User: What chemical problem does this site on the Mycobacteriaceae minor tail protein pose for a nanobody?

Model: The site mixes small hydrophobic side chains and exposed backbone with arginines and histidines. A binder has to cover the greasy parts while giving partners to the polar groups it buries. All structures and binding changes here come from computation, not from experiment.

User: These are the sequences, each numbered sequentially rather than by an antibody scheme.

Target: MSLDETYVATRRQLRGVAESLIAGPQYRATGTIRLAVRPDGFAGVAVPLAVHGTQLVWPDGAAALAGPVGALADAAGVAPGPPEGVYDVVDPLPVDAALDVDATVADWLYRSHYAGGHAIKTVLPEAHPVLWPEHFDVAATEDEVNYGVSAGDDYHPTPYAYVGPWTERTGPFWNAPFGAVRPLDAAHDVDELAAQITEFFQQGRREL

Starting nanobody: EVQLVESGGGLVQAGGSLRLSCVASGITLNGDLSAWYRQPPGNERDWVATIFSTYLFYADSVKGRFTVSRDNAKNTLYLQMNSLEPEDTATYYCWDFDNKIWGQGTLVTVSS

In silico complex, binder last:
């Protein structure tokens, strides 16, 4: 399995965990789907549940992100499933799916998200960067422009930063159908990524 | 030794105010994510408020009445509770995601 294939498989599992084991249970208990990025994972903002490296963690324990989703949910004491009635759920993680999260590419995903949150905070100090389970991106909006970092999707399978104005733009900077994108490099640490994403967002603001 | 110690609870009349503190020792609260929870008598522990970096999140039941804040120099998380209602009666806990620990709790009783 190539690095990109390993990344996409791990990304899909982590998005599914974020949606079905954290955001869904959190929504049913509190009314929010918001997640928070962390240096080595992500967490619910309103439940004491987090992904930390290759583990799901909760107050009384932890379990590896490996094996059946239903067993993991039982261990954590949560009723699995996506948040219902909030967005159109696509490709929900089945409870009988077998997790096998790769630690190396998961770290790349976490570094990309965390660096994105830092860059949003730097460039848009009034914005509230949130990790969203639907598209698995950390994002904020200012003046009808979306700024964010995606973990990857059908457009681009690995992490990328984006600047997405609601009104179409033209010019060499605007290199994607929805605005501008910059792929992120697995070899860069979180500080290098944050600097690159900050620079990219600042250029996007200048090009508007 | 890593611990969280809540204080500032007590008996207060409806409409009153209290300020809770959560002092951390053995860790630094500059780890981005801290939260307050509460456990009403005979009920499960409910989320109250979260501070993530500089961003604040609140349960709908406390929005506009409660304010979470952090003083990094004092390694302390605060919960300012205004316009208290009898439904706010609970033991209040702070939670640290990094170390997976709760404080021991501080009891708030709001009389009608």
């Amino acid at each position: 399995m190539s690095l990109d294939e390993t990344y996409v498989a791990t990304r899909r599992q982590l998005r599914g965990v974020a949606e079905s084991l954290i955001a869904g249970p959190q929504y049913r208990a509190t009314g929010t789907i918001r997640l928070a990025v962390r240096p080595d994972g992500f967490a619910g903002v309103a439940v004491p549940l987090a992904v930390h490296g290759t583990q799901l963690v909760w107050p009384d324990g932890a379990a590896a992100l490996a094996g059946p989703v239903g067993a993991l949910a039982d261990a954590a004491g949560v009723a699995p499933g996506p948040p219902e009635g909030v967005y159109d759920v696509v490709d929900p993680l089945p409870v009988d799916a077998a997790l096998d999260v790769d630690a190396t590419v998961a770290d790349w995903l976490y570094r990309s998200h965390y660096a994105g949150g830092h860059a949003i905070k730097t460039v848009l100090p009034e914005a509230h960067p949130v990790l969203w389970p639907e598209h698995f991106d950390v994002a904020a909006t200012e003046d009808e422009v979306n700024y964010g970092v995606s973990a990857g999707d059908d457009y681009h399978p690995t992490p990328y930063a984006y600047v997405g104005p609601w009104t179409e733009r033209t010019g060499p900077f605007w290199n994607a159908p929805f605005g501008a994108v910059r792929p992120l490099d697995a070899a860069h640490d979180v500080d290098e990524l944050a600097a690159q994403i900050t620079e990219f967002f600042q250029q996007g603001r200048r090009e508007l | 030794e890593v611990q969280l110690v809540e204080s500032g609870g007590g008996l207060v009349q409806a409409g009153g105010s209290l300020r809770l503190s959560c002092v951390a020792s053995g860790i630094t609260l500059n780890g981005d994510l801290s939260a307050w929870y509460r456990q009403p008598p005979g009920n499960e522990r409910d989320w109250v408020a979260t501070i993530f970096s500089t961003y604040l999140f609140y349960a709908d039941s406390v929005k506009g009445r409660f304010t979470v804040s952090r003083d990094n120099a004092k390694n302390t998380l605060y919960l300012q509770m205004n316009s208290l209602e009898p439904e706010d009666t609970a033991t209040y806990y702070c939670w640290d995601f990094d170390n997976k620990i709760w404080g021991q709790g501080t009891l708030v009783t709001v009389s009608s």

The first step is L33G + S53N. Binder L33 rests on target A36, and binder S53 hydrogen-bonds to target K121. Is binding impaired?

Model: Yes, the prediction is much worse, with no reliable placement of the binder. Glycine removes a hydrophobic side chain and may loosen CDR1, but the two changes can't be judged separately. The starting design remains the baseline.

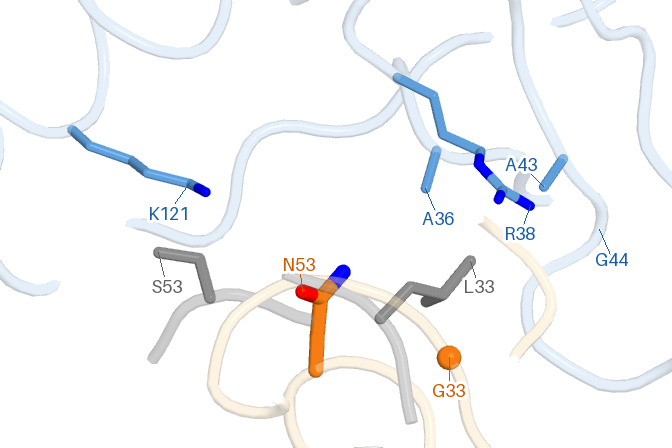
L33G + S53N near target A36 and K121, with old side chains gray, new ones orange and target residues blue. Each close-up shows one of several predicted models, with close polar atoms joined by dashes; only those that persist from model to model count as bonds in the text.

User: In F57E + F97Y, binder F57 lies against target R34 and V45, and binder F97 against target A43, P48 and A50. I'm worried this might wreck binding. Should I be?

Model: No, it should enhance binding greatly, and both changes enter the baseline. E57 forms a salt bridge with target R34 and a hydrogen bond to T32. Y97 hydrogen-bonds to the target backbone at G44 and V47. Both supply polar partners that phenylalanine cannot, so either could be responsible.

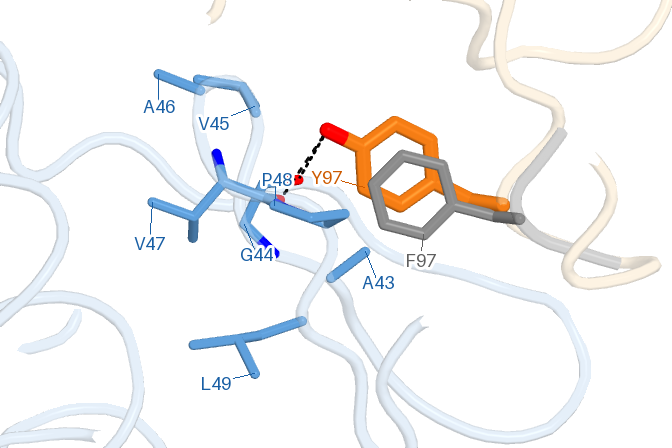
F97Y beside target A43, G44, V47 and P48.

User: Binder L29, in CDR1, has no steady target contact. Would L29I be a gain or a loss?

Model: A predicted gain, so it is kept. I29 makes no steady contact either, but the pose shifts, and binder W47 gains contact with target V45 and its backbone. The branched side chain may act indirectly by reshaping the loop.

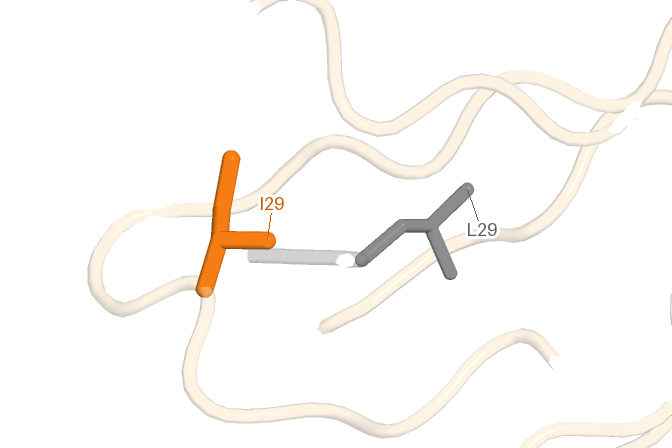
L29I, with the old binder laid onto the new pose and no target residue close enough to draw.

User: Binder T54 touches target G117, H118 and P129. Binder Y55 hydrogen-bonds to target R34 and contacts A36, V45 and H128, while binder Y97 bonds to the target's G44 and V47 backbone. Is binding impaired by T54Q + Y55S + Y97Q?

Model: Not at all; it's predicted to improve, and all three join the baseline. Q54 hydrogen-bonds to the backbone of target Y114, S55 bonds to target H128 and touches P129, and Q97 lies against target R38 and A50. Slimmer polar side chains may fit better than the rings, though this step can't divide the credit.

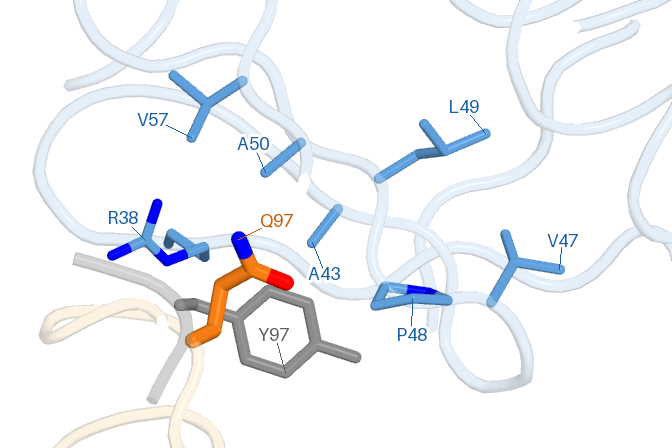
Y97Q near target R38, P48 and A50.

User: S55Y + Q97Y restores both tyrosines, replacing binder S55 at target H128 and P129, and binder Q97 at target R38 and A50. Should I worry?

Model: Yes, binding is predicted to worsen, so the baseline stands. Y55 contacts target A36, V45 and H128, and Y97 regains its backbone bonds, but binder T50 and E57 lose their packing against target V45. Since Q54 is still present, the previous gain seems to depend on removing the tyrosines.

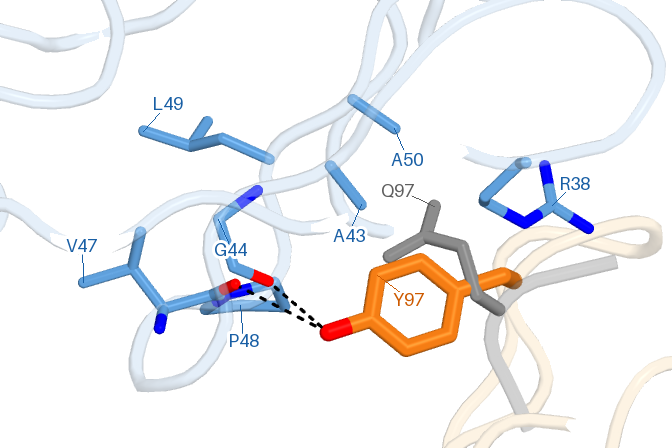
Q97Y among target R38, G44, V47 and A50.

User: Would Q97Y alone, replacing the binder glutamine beside target R38 and A50, be a gain or a loss?

Model: A large predicted loss. Y97 bonds to the target's G44 and V47 backbone, yet in CDR2, binder S55 loses target P129 and binder L56 loses target H128. The ring may seat CDR3 at the expense of the other loop.

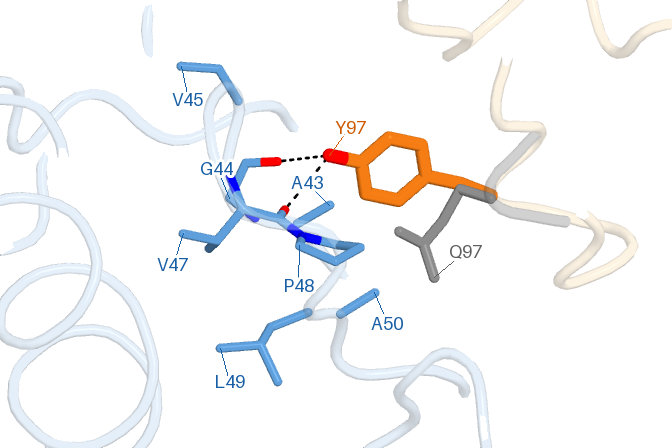
Q97Y beside target A43, G44, V47 and P48.

User: Binder K100 touches target V57 and hydrogen-bonds to the G61 backbone, and binder Q97 sits by target R38 and A50. Is binding impaired by Q97Y + K100I?

Model: Yes, severely in the prediction. I100 contacts target V57 and P59 but cannot make lysine's bond, and binder S55 again loses target P129. The tyrosine could account for this loss by itself.

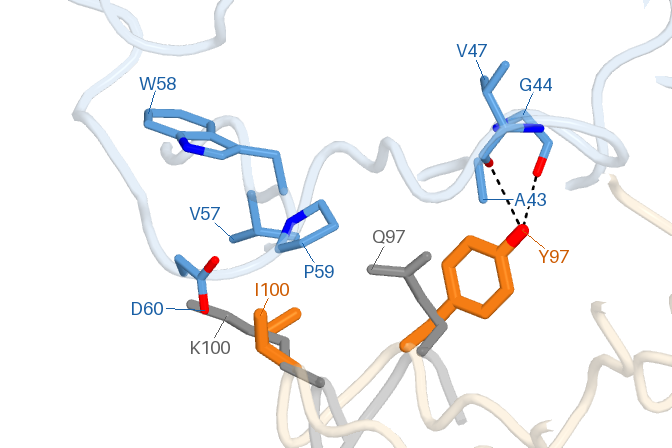
Q97Y + K100I near target G44, V47, V57 and P59.

User: L33Q + Q97Y + K100I makes those same swaps and also replaces binder L33, which only grazes target A36, A43 and G44. Might that wreck binding?

Model: Yes, modelled binding falls sharply. Q33 hydrogen-bonds to target R38, Y97 moves against target R38, A50 and V57, and I100 touches target P59. Framework Y37 on the binder loses target V47 and P48, suggesting a disturbed fit that the new bond doesn't repay.

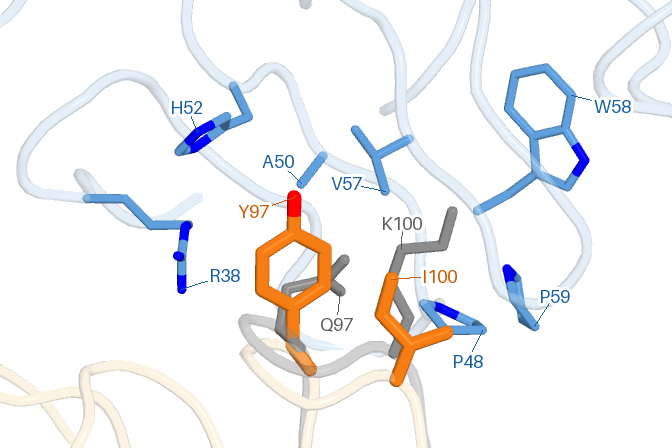
Q97Y + K100I near target R38, A50, V57 and P59.

User: Binder Q54 bonds to the target's Y114 backbone, binder L33 skims target A36, and binder K100 reaches target V57 and G61. Is L33Q + Q54D + K100I a gain or a loss?

Model: A heavy loss, as computed. Q33 bonds to the target's G44 backbone, I100 touches target H52 and V57, and D54 leaves Y114 for target K121. Binder D32 loses its salt bridge to target R38. Aspartate lacks glutamine's reach and hydrogen-bond donor, which may contribute.

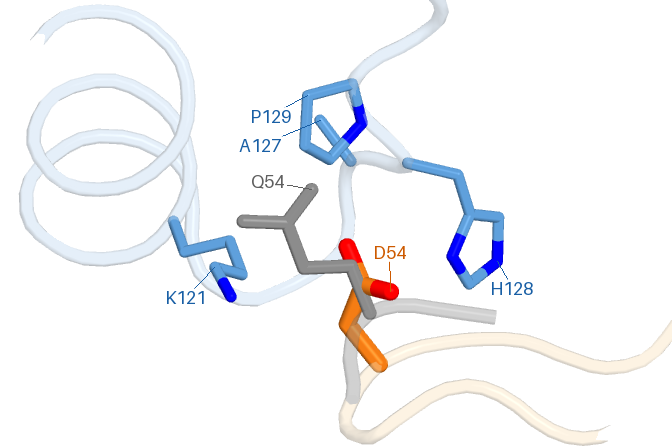
Q54D near target K121 and H128, with the old binder laid onto the new pose.

User: Binder S55 hydrogen-bonds to target H128 and touches P129. Is binding impaired by S55Y alone?

Model: Yes, the predicted drop is large. Y55 lies against target R34 and H128 without the hydrogen bond, and binder Q54 loses its bond to target Y114. The ring probably crowds CDR2. Each tyrosine alone fares worse than both together, so their effects don't simply add.

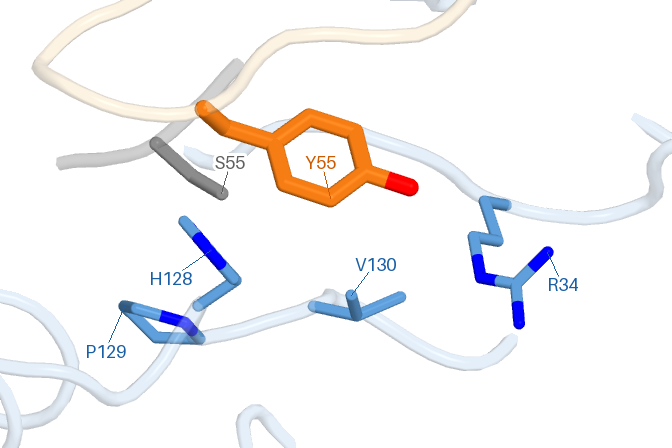
S55Y among target R34, H128 and P129.

User: In G31D + Q97Y, binder G31 has no steady contact, and binder Q97 meets target R38 and A50. Should I worry about this one?

Model: Yes, binding is expected to be far weaker. D31 finds no steady partner. Y97 makes its backbone bonds, while binder S55 loses packing against target H128 and P129. This resembles Q97Y alone, so it says little about D31.

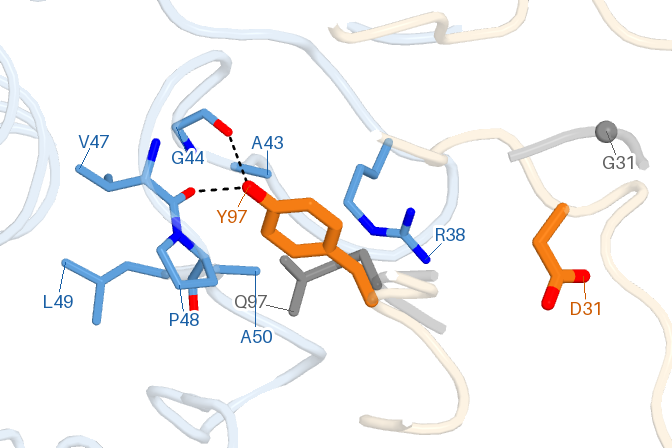
G31D + Q97Y, with target R38, G44, V47 and P48.

User: Binder L33 brushes target A36, binder S55 bonds to target H128, and binder D98 forms a salt bridge with target R38. Would L33I + S55D + D98S be a gain or a loss?

Model: A large predicted loss. I33 stays peripheral, D55 keeps a bond to target H128 but loses P129, and S98 hardly reaches target R38. Removing the charge pair is a plausible cause, though it isn't isolated.

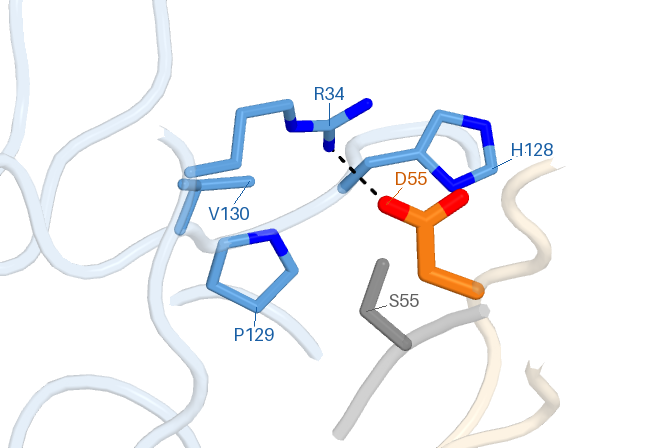
S55D near target H128 and P129.

User: Is binding impaired by K100I alone, replacing the binder lysine at target V57 and G61?

Model: No, it's predicted to be about the same, and the baseline keeps lysine. I100 contacts target H52, V57 and P59, perhaps offsetting the lost hydrogen bond with hydrophobic packing. That points toward the accompanying changes in the earlier losses with I100.

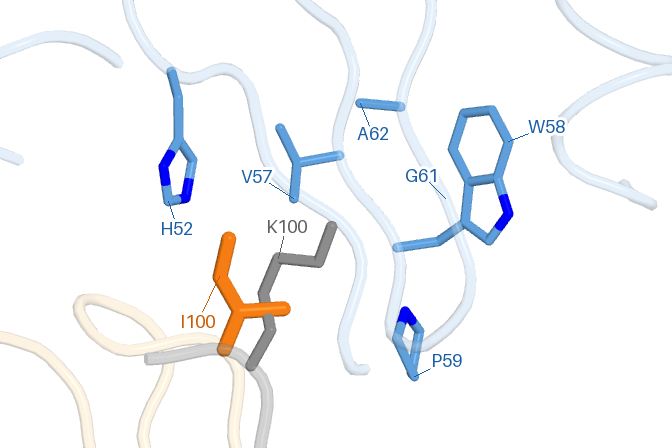
K100I near target H52, V57, P59 and G61.

User: Binder F52 rests on target A36, and binder S55 on target H128 and P129. Could F52V + S55Y wreck binding?

Model: Yes, the prediction is much worse. V52 still touches target A36, and Y55 bonds to the target's L35 backbone, but binder Q54 loses its bond to target Y114. Y55 is costly alone, so valine's share is unclear.

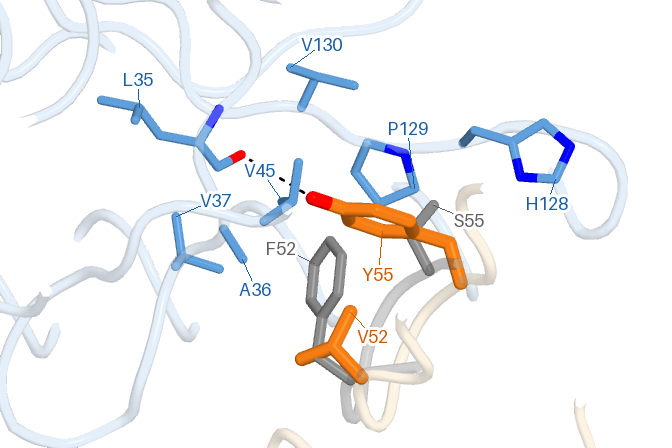
F52V + S55Y near target L35, A36 and P129.

User: Binder F52, S53 and L56 contact target A36, Y114 and H128, respectively. Is F52L + S53T + L56S a gain or a loss?

Model: A steep loss in the model. L52 and S56 make no steady contact, and T53 only grazes target K121 and H128. Shrinking the hydrophobic side chains may leave CDR2 poorly supported, but no single change can be blamed.

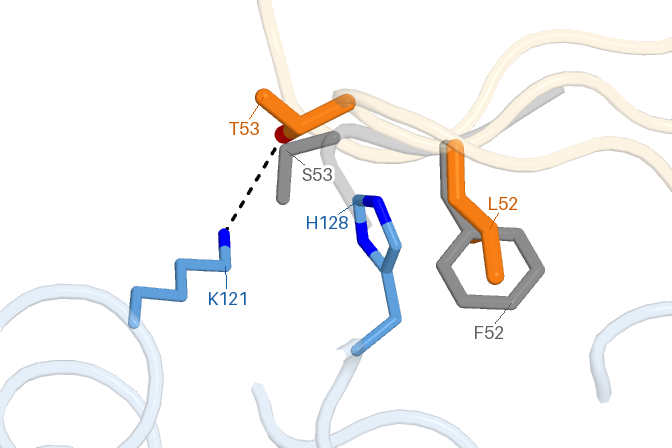
F52L + S53T near target K121 and H128, with the old binder laid onto the new pose.

User: Binder W95 covers target P48 and P59, and binder Q97 meets target R38 and A50. Is binding impaired by W95F + Q97N?

Model: Yes, badly according to the prediction, which settles on no trustworthy arrangement. Both side chains shrink and might leave gaps, but there are no dependable contacts to confirm that.

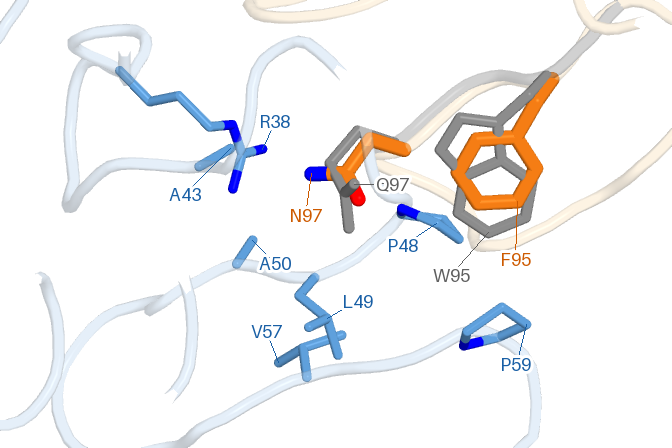
W95F + Q97N laid onto the baseline pose, near target R38, P48, A50 and P59.

User: S55A removes the binder hydroxyl from the serine that bonds to target H128 and touches P129. Should I be worried?

Model: Yes, binding is predicted to worsen. A55 still touches target H128 but loses the hydrogen bond and P129. Small size alone seems insufficient, so the hydroxyl probably helps.

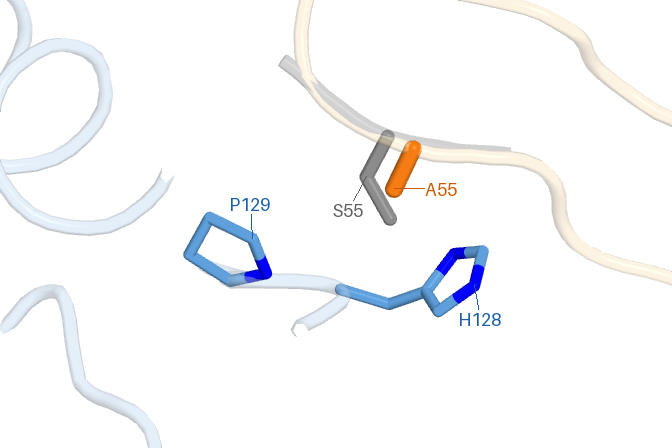
S55A beside target H128 and P129.

User: Binder T50 touches target V45 and bonds to its backbone, while binder K100 reaches target V57 and G61. Would T50I + K100R be a gain or a loss?

Model: A large predicted loss, with the binder's position left uncertain. Isoleucine cannot make threonine's side-chain hydrogen bond, and arginine is bulkier than lysine. Either could matter.

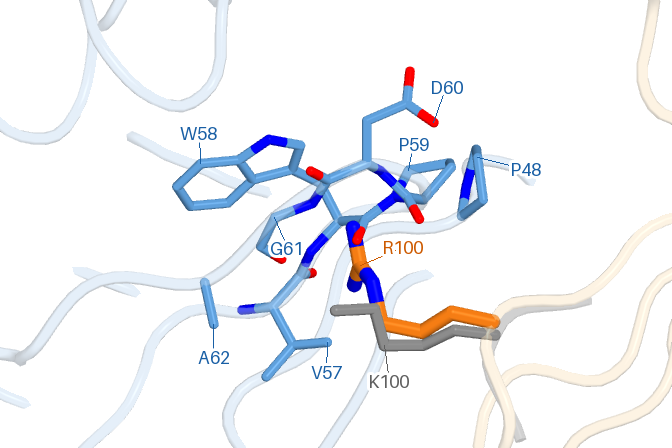
T50I + K100R laid onto the baseline pose, showing position 100 near target V57, P59 and G61.

User: Which design is best overall?

Model: The baseline from the fourth step, which differs from the start by L29I + T54Q + Y55S + F57E + F97Q. It is predicted to bind far better, with a confidently modelled interface.

Its sequence: EVQLVESGGGLVQAGGSLRLSCVASGITINGDLSAWYRQPPGNERDWVATIFSQSLEYADSVKGRFTVSRDNAKNTLYLQMNSLEPEDTATYYCWDQDNKIWGQGTLVTVSS

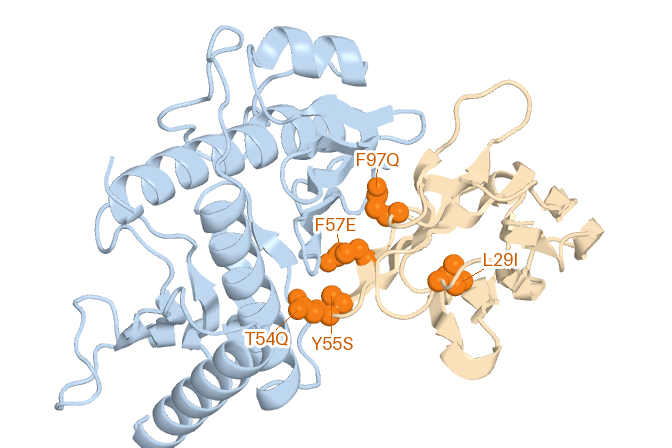
The final complex, with the target pale blue, the binder pale orange and side chains that differ from the start as orange spheres.

User: So what does this target want from a binder?

Model: The predictions favor acidic partners for its arginines: binder E57 for target R34, and binder D32 and D98 for target R38. Binder Y37, W95 and W102 cover target P48 with aromatic rings, while binder W47 and T50 hold target V45 and its backbone. In CDR2, binder F52 and L56 give hydrophobic contact with target A36 and H128, and polar S53 and Q54 bond to target Y114. Many of these roles rest on contacts or combined changes.

Single changes give firmer support for isoleucine at binder position 29, a small hydroxyl side chain at 55 and glutamine over tyrosine at 97. Position 100 accepts lysine or isoleucine. On this baseline, the predictions favor avoiding tyrosine at 55 or 97, even where it adds hydrogen bonds, and they suggest caution about shrinking the hydrophobic side chains or removing the salt bridges.